Mutating a minibinder against a bacterial ChlI/MoxR AAA lid domain

The surface this binder covered was a mostly helical face of a bacterial ChlI/MoxR AAA lid domain-containing protein, with nonpolar side chains lying alongside several arginines and a histidine. The 78-residue minibinder met it with its first and third helices. All structures and binding effects here were predicted from computer models, not measured.

Target sequence: MFNIKVDYPSEEEEFEIVDTTTSREAATPVNVLSADDIVNIQRLIRRVPVSEHVLKYAVKLVRTSRDENLDDIGGYLSWGAGPRAGQYLILGSKARAIMMGRTTCDIEDVRAVAYPVLRHRLVTNFRAEADGVTADDLIGRLLEKVEP

Starting binder: QYSRKEIIKKIIEFLVIIFSKILGVDEDELRKFFYRLLERNGGNPEKVFLKIFEGYVFAMDNADNEEERRKEFLKVLQ

Backbone model:
Amino acid sequence: MFNIKVDYPSEEEEFEIVDTTTSREAATPVNVLSADDIVNIQRLIRRVPVSEHVLKYAVKLVRTSRDENLDDIGGYLSWGAGPRAGQYLILGSKARAIMMGRTTCDIEDVRAVAYPVLRHRLVTNFRAEADGVTADDLIGRLLEKVEP
Amino acid sequence: QYSRKEIIKKIIEFLVIIFSKILGVDEDELRKFFYRLLERNGGNPEKVFLKIFEGYVFAMDNADNEEERRKEFLKVLQ
């Protein structure tokens, strides 16, 4: 019997999506007028390698944001982050490494860009509003729960 | 090797070069804006980067053309 995921890719599929879309020939969404802009970003950061470990960490953060069984995270979300978040986590990590004069990106880079990337992609619910729990609070909890 | 001011200058120029092309904005105008943002963030170039990247991600998600992208980008940085 085949196990078929509903709307989200498997962890392995999401890893491959992030890996391929942050490589030289990654495609951007069609409705974005920034195709030239995306190419320019990829050209500038293409030279920063990213290890499988860092890629897996970024994917794990995104997938954990969608885990409805986590009481103190999923209980406050209408929706977690979609697969594009992983792409932004890696792009941001590479840009940060370059900006800091490094030749590789690391777990610390992913953790640093998690807030700007995820803040607008996590959709909090009414319970979050009632309890005063913000997207930033939930990102902090994600970073505590997901081990590198 | 590089002084703190030289490092900050290199970081700001890096950001200007990348985002002027993305946003279709004159480099001198963007440079002035980014230095103002640096001042508002206590001279910390990492905070400036994170704010600019947030604006970029937000603009890519919420705008369909270059003009709207620039507008949405600036909203986040305000």

Each mutant was built on the current lead, meaning the best design so far, initially the starting binder. Mutations always refer to the binder.

The first mutant combined E54I and Y56S. E54 had rested against target P116, salt-bridged R119 and hydrogen-bonded to H120, while Y56 had touched target I41 and Y88. Carrying both mutations, the modelled complex appeared far less stable than the current lead. No reliable pose emerged. Losing either the polar contacts or the aromatic packing could have been responsible.

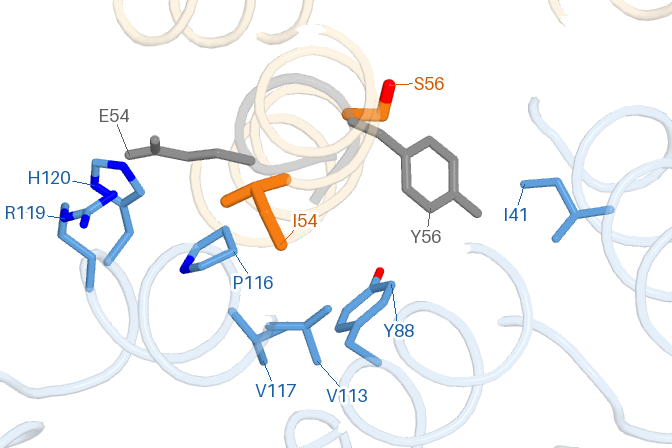
E54I and Y56S overlaid on the earlier pose near target I41, Y88, R119 and H120, with old side chains gray, new ones orange and target residues blue. Throughout, dashed lines are the polar contacts of just the one model drawn; the text follows the consensus of the predictions, so the two can differ.

Next came E46A and F53S. E46 had paired with target R96 and touched M100, and F53 had covered target Y88, G92 and V117. Compared with the current lead, the pair was predicted to reduce affinity sharply. The binder could not be placed with confidence, plausibly because these small side chains replaced neither the charge nor the ring.

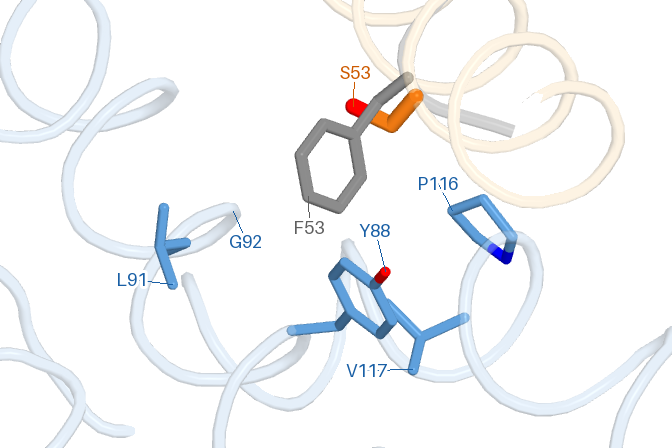
F53S overlaid on the earlier pose near target Y88, G92 and V117.

I18Q changed a helix 1 residue that had leaned on target I41, and E66D changed one without steady contact. When both went into the binder, predicted affinity fell steeply. The pose shifted, Q18 only grazed target I38 and Q42, and binder F14 moved from target I98 to I45. A polar amide probably suited this greasy patch poorly.

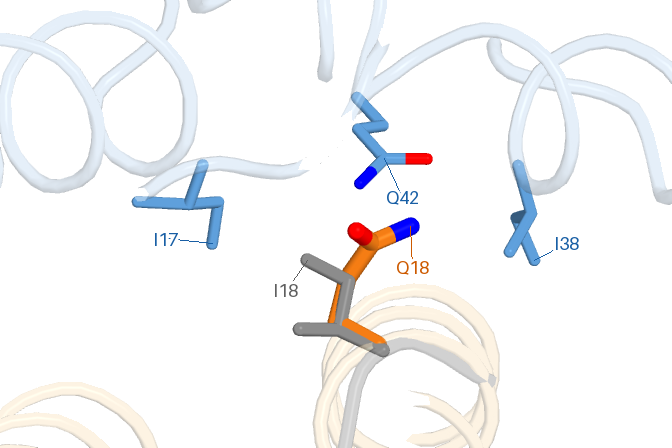
I18Q near target I38 and Q42, with the old binder overlaid on the new pose.

E27K was paired with E46D. E27 had made no lasting contact, whereas E46 had engaged target R96 and M100. This variant's computed binding was stronger than the current lead's, so both mutations were carried forward. D46 kept the same partners in a shifted pose, and K27 stayed unengaged. The shorter acid may have let the helix sit better.

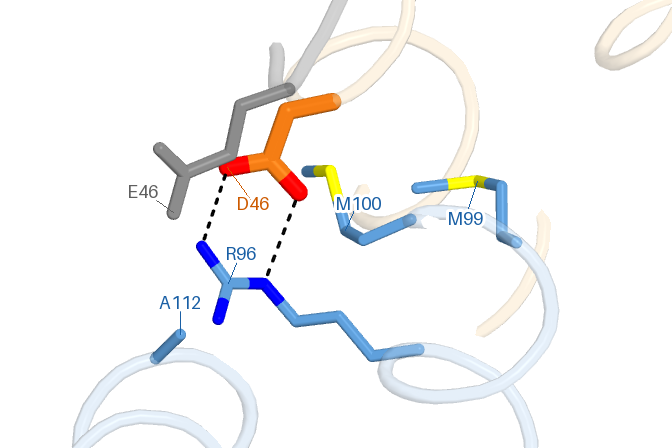
E46D beside target R96, M99 and M100.

I17R and K21E followed. I17 had rested on target I41, and K21 had lacked a steady partner. The prediction flagged a possible no-op for affinity, and the lead stayed. R17 brushed target I41, and E21 brushed target V39 and I41. Either the packing at binder position 17 mattered little or the changes offset each other.

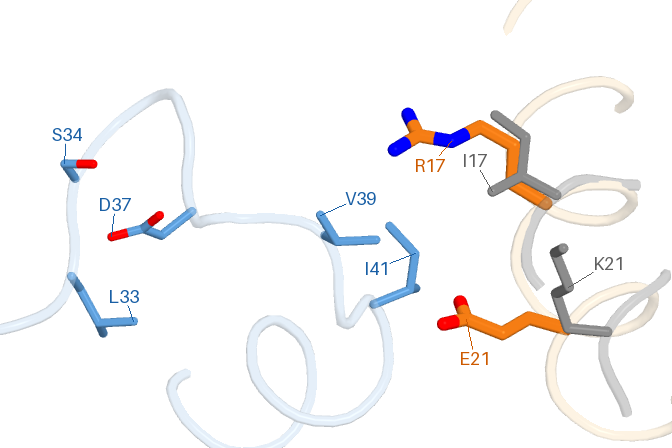
K21E and I17R near target D37, V39 and I41.

I17V trimmed that same neighbor of target I41, while E54R reversed the charge facing target P116, R119 and H120. When they were introduced into the current lead, predicted binding was greatly weakened, with no dependable pose. Repulsion between the new arginine and target R119 was a likely contributor.

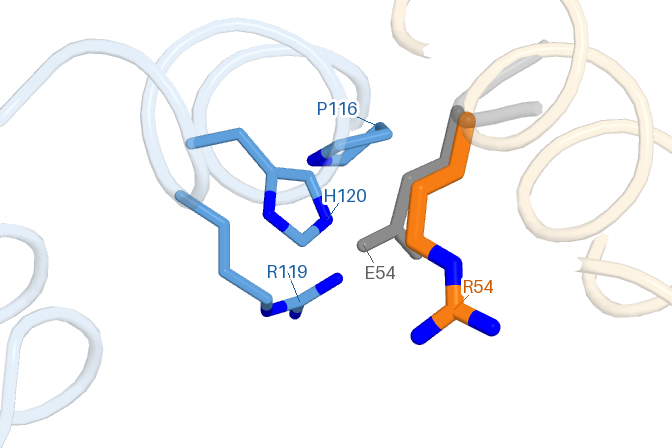
E54R overlaid on the earlier pose near target P116, R119 and H120.

I18V and F49M altered residues that had touched target I41 and target A95, R96 and M99, respectively. With these mutations, the modelled complex looked much less stable than the current lead. The binder shifted, with V18 still on target I41 and M49 retaining target R96 and M99 but losing A95. Both replacements were hydrophobic, so size and shape probably mattered too.

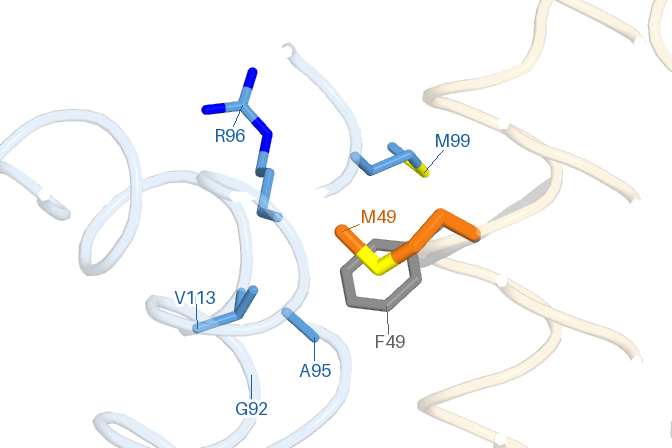
F49M among target A95, R96 and M99.

K21A came with L50K. K21 had no regular contact, but L50 had lain across target A112, V113 and P116. Relative to the current lead, this mutant was predicted to lose a great deal of affinity. In the altered pose, A21 touched target D37 and K50 lost target V113. Putting a charge against that nonpolar patch was probably costly.

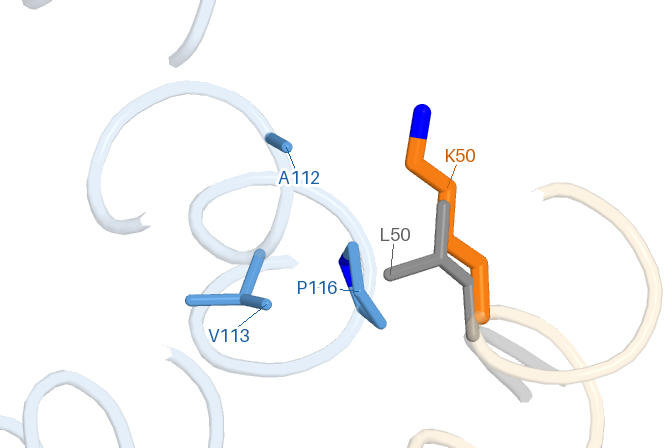
L50K beside target A112, V113 and P116.

D46E restored the longer acid at target R96 and M100, while M60A shortened a residue that had skimmed target Y88. With both in the binder, expected affinity fell. The pose moved, although E46 kept the same partners and A60 settled against target Y88. This fitted a preference for aspartate at binder position 46, but the contacts did not explain it.

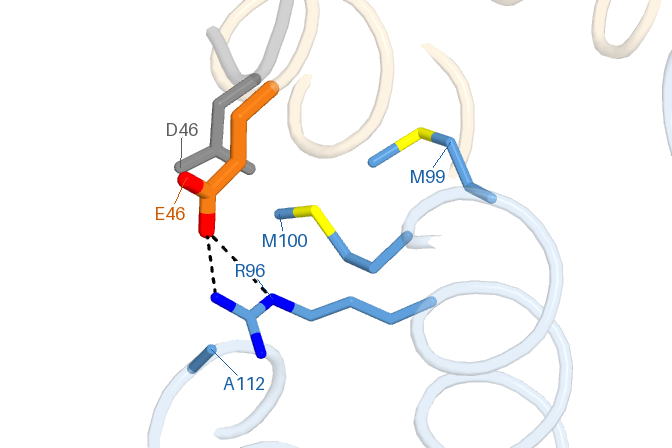
D46E near target R96 and M100, with the old binder overlaid on the new pose.

F49D and E54L replaced the ring on target A95, R96 and M99 and the acid at target P116, R119 and H120. This variant's predicted binding was far weaker than the current lead's. No convincing pose formed, perhaps because a charge now faced a largely nonpolar site while target R119 had lost its acidic partner.

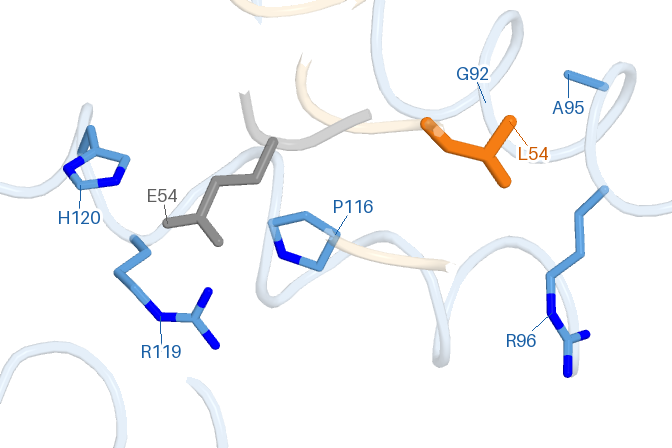
E54L overlaid on the earlier pose near target P116, R119 and H120.

F14Y was tried with D61V. F14 had contacted target I98 and M99, and D61 had salt-bridged target R121. The prediction flagged a possible large affinity loss, and the binder's placement was uncertain. Burying a hydroxyl, removing the salt bridge or both could have accounted for it.

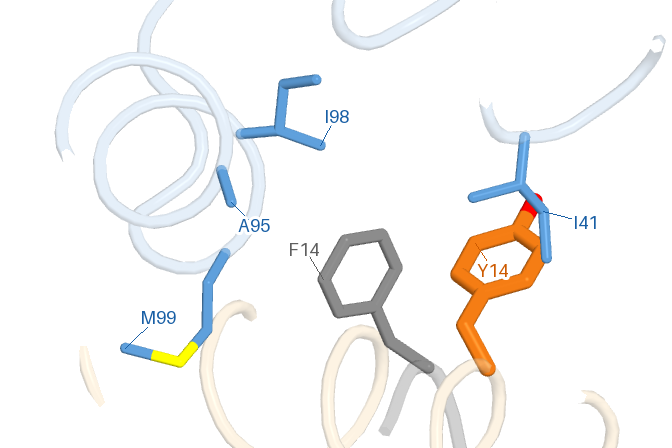
F14Y overlaid on the earlier pose near target I41, I98 and M99.

I18L and I22L changed side-chain branching along helix 1, where I18 had touched target I41 and I22 no longer had a steady contact. When these entered the current lead, predicted binding improved, and both were kept. In a shifted pose, L18 reached target I45 as well as I41, and L22 grazed target Q42. Binder D46 also gained target M99, and binder F49 gained target V113. Leucine's shape may have fitted this patch better.

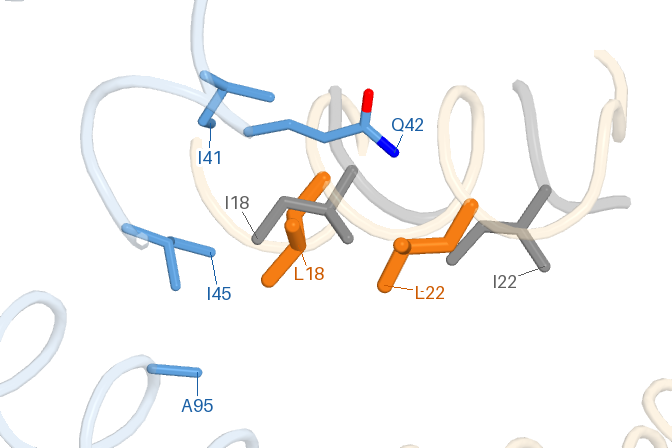
I18L and I22L near target I41, Q42 and I45, with the old binder overlaid on the new pose.

K10M, L22A, D46S and F49L came together. K10 had been unengaged, L22 had grazed target Q42, D46 had met target R96, M99 and M100, and F49 had nestled among target G92, A95, R96, M99 and V113. Carrying all four, the modelled complex appeared far less stable than the current lead. No trustworthy pose remained, with the lost acid and ring the likeliest causes.

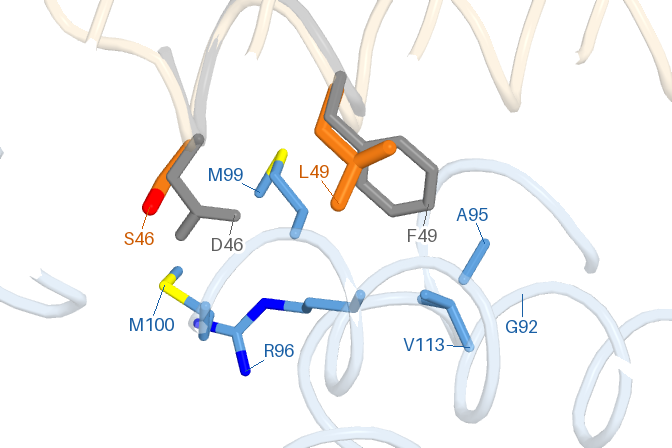
F49L and D46S overlaid on the earlier pose near target A95, R96, M99 and M100.

K10R and D61E kept the charges of the unengaged K10 and of D61, the partner of target R121. Compared with the current lead, they were predicted to preserve affinity, and were not adopted. R10 stayed free, while E61 bridged target R84 and R121 and hydrogen-bonded to Y88. The added contacts brought no evident gain, possibly because ordering a longer side chain has a cost.

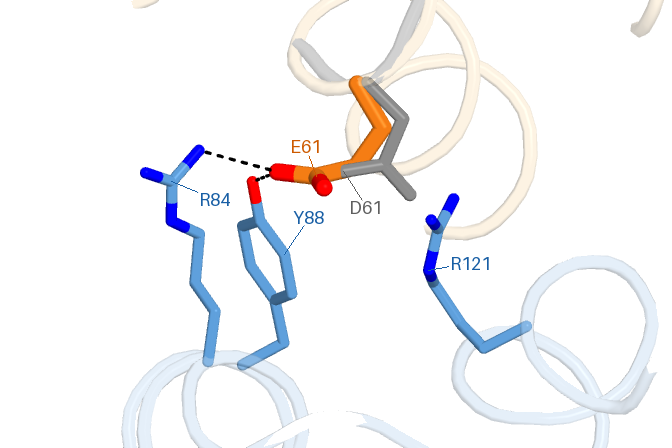
D61E among target R84, Y88 and R121.

Another mutant held K21Q, P45L, E54D and Y56F. K21 had by now reached target I41 and the V39 backbone, and P45 had skimmed target M99. E54 had engaged target P116, R119 and H120, and Y56 had lain on target Y88 and L91. With these in the binder, predicted affinity held, leaving the lead unchanged. Q21 moved to target Q42, and L45 still skimmed target M99. D54 kept the salt bridge and hydrogen bond and F56 kept the ring contacts, suggesting that the essential chemistry had survived.

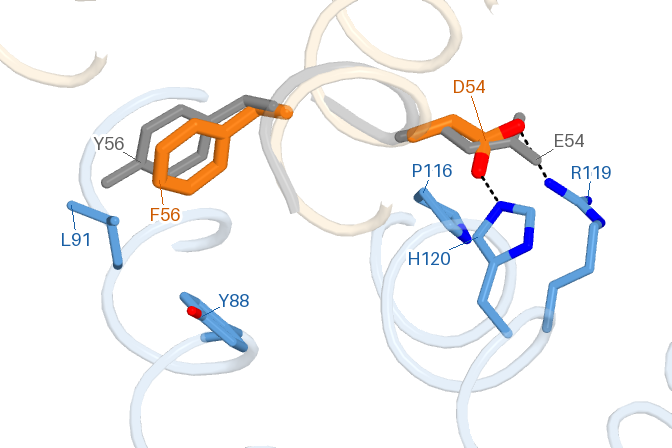
E54D and Y56F beside target Y88, L91, R119 and H120.

I11L, F14M, L18I and G42F were then combined. I11 had touched target M99, F14 target I41, I98 and M99, and L18 target I41 and I45. The loop residue G42 had no steady partner. This variant's computed binding was weaker than the current lead's. The binder shifted, with L11 still on target M99 and F42 free, but M14 and I18 touched only target I98. Leaving target I41 and I45 probably hurt.

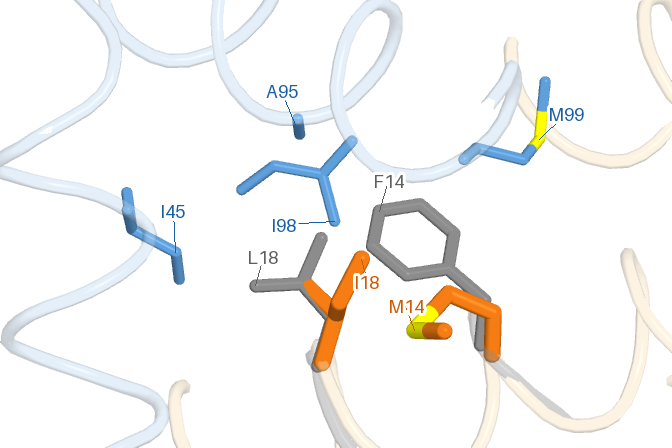
F14M and L18I near target I45, I98 and M99, with the old binder overlaid on the new pose.

I11Q, K21E, F33E and I52A followed. I11 had rested on target M99, K21 had contacted target V39 and I41, and neither F33 nor I52 had consistently met the target. The prediction flagged a possible affinity gain, and this mutant became the lead. Q11 kept its packing and hydrogen-bonded to the target M99 backbone. E21 lay against target N40 and I41 and hydrogen-bonded to the I41 and Q42 backbone, while binder E33 and A52 stayed unengaged. The new bonds may have helped, although K21E had brought no gain earlier alongside I17R.

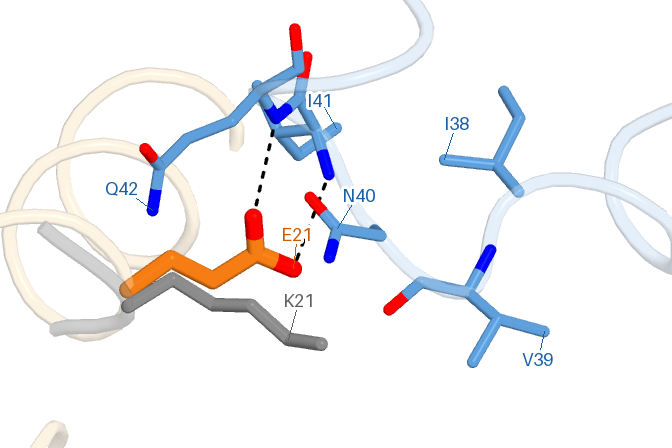
K21E beside target V39, N40, I41 and Q42.

K27E, E39R and K75R changed residues without steady contacts, and the accompanying F53M replaced the ring on target Y88, L91, G92 and V117. When they were introduced, predicted binding was essentially unchanged, so the current lead stood. M53 touched target G92 and P116, binder V57 gained target R121, and binder E21 lost its packing against target N40 and I41. Methionine apparently supplied enough nonpolar bulk here.

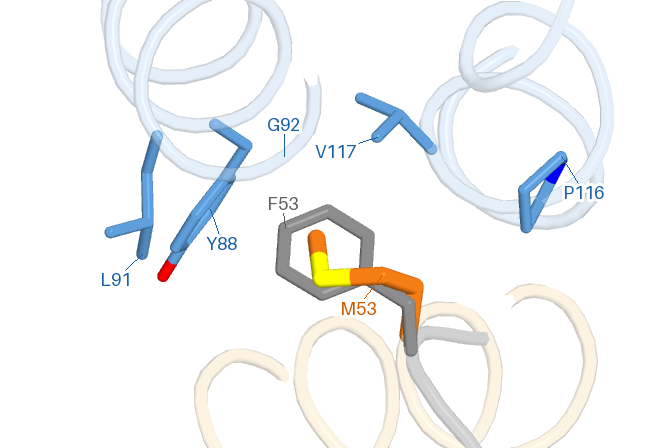
F53M among target Y88, G92, P116 and V117.

E21H and F49Y changed the acid at target N40, I41 and Q42 and the ring among target G92, A95, R96, M99 and V113. Carrying both, the modelled complex appeared about as stable as the current lead, and neither was kept. The pose shifted, H21 hydrogen-bonded to target Q42, and Y49 bonded to the target G92 backbone but lost V113. Binder L18 also left target I41, so gains and losses may have cancelled.

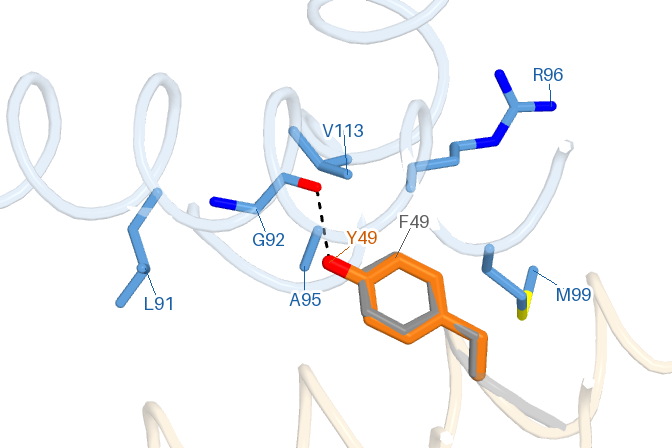
F49Y near target G92, A95, R96 and M99, with the old binder overlaid on the new pose.

The best design overall carried I11Q, I18L, K21E, I22L, E27K, F33E, E46D and I52A. Its interface was modelled with confidence, and it was predicted to bind far better than the starting binder.

Final binder: QYSRKEIIKKQIEFLVILFSELLGVDKDELRKEFYRLLERNGGNPDKVFLKAFEGYVFAMDNADNEEERRKEFLKVLQ

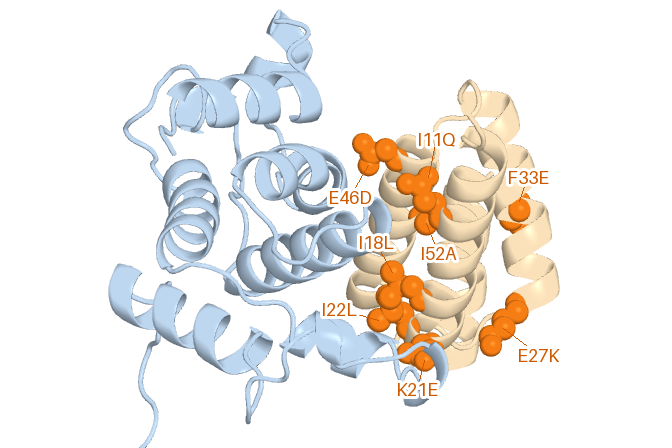
The final complex, with the target pale blue, the binder pale orange and side chains that differ from the start shown as orange spheres.

Because mutations always came in groups, preferences at single positions remain inferences. On binder helix 3, the predictions favored a nonpolar center: an aromatic ring at 49 against target A95, R96 and M99, leucine at 50 against target V113 and P116, phenylalanine or methionine at 53 over target G92, and an aromatic at 56 against target Y88 and L91. Around it they favored acids, with aspartate at 46 for target R96, and either acid at 54 for target R119 and H120 and at 61 for target R121.

On binder helix 1, they favored phenylalanine at 14 by target I98 and M99, leucine at 18 by target I41 and I45, and side chains at 11 and 21 able to hydrogen-bond to the target backbone. They disfavored mutants that removed those helix 3 acids, put charges at 49 or 50, shrank the interface rings to serine, or made position 18 smaller or polar.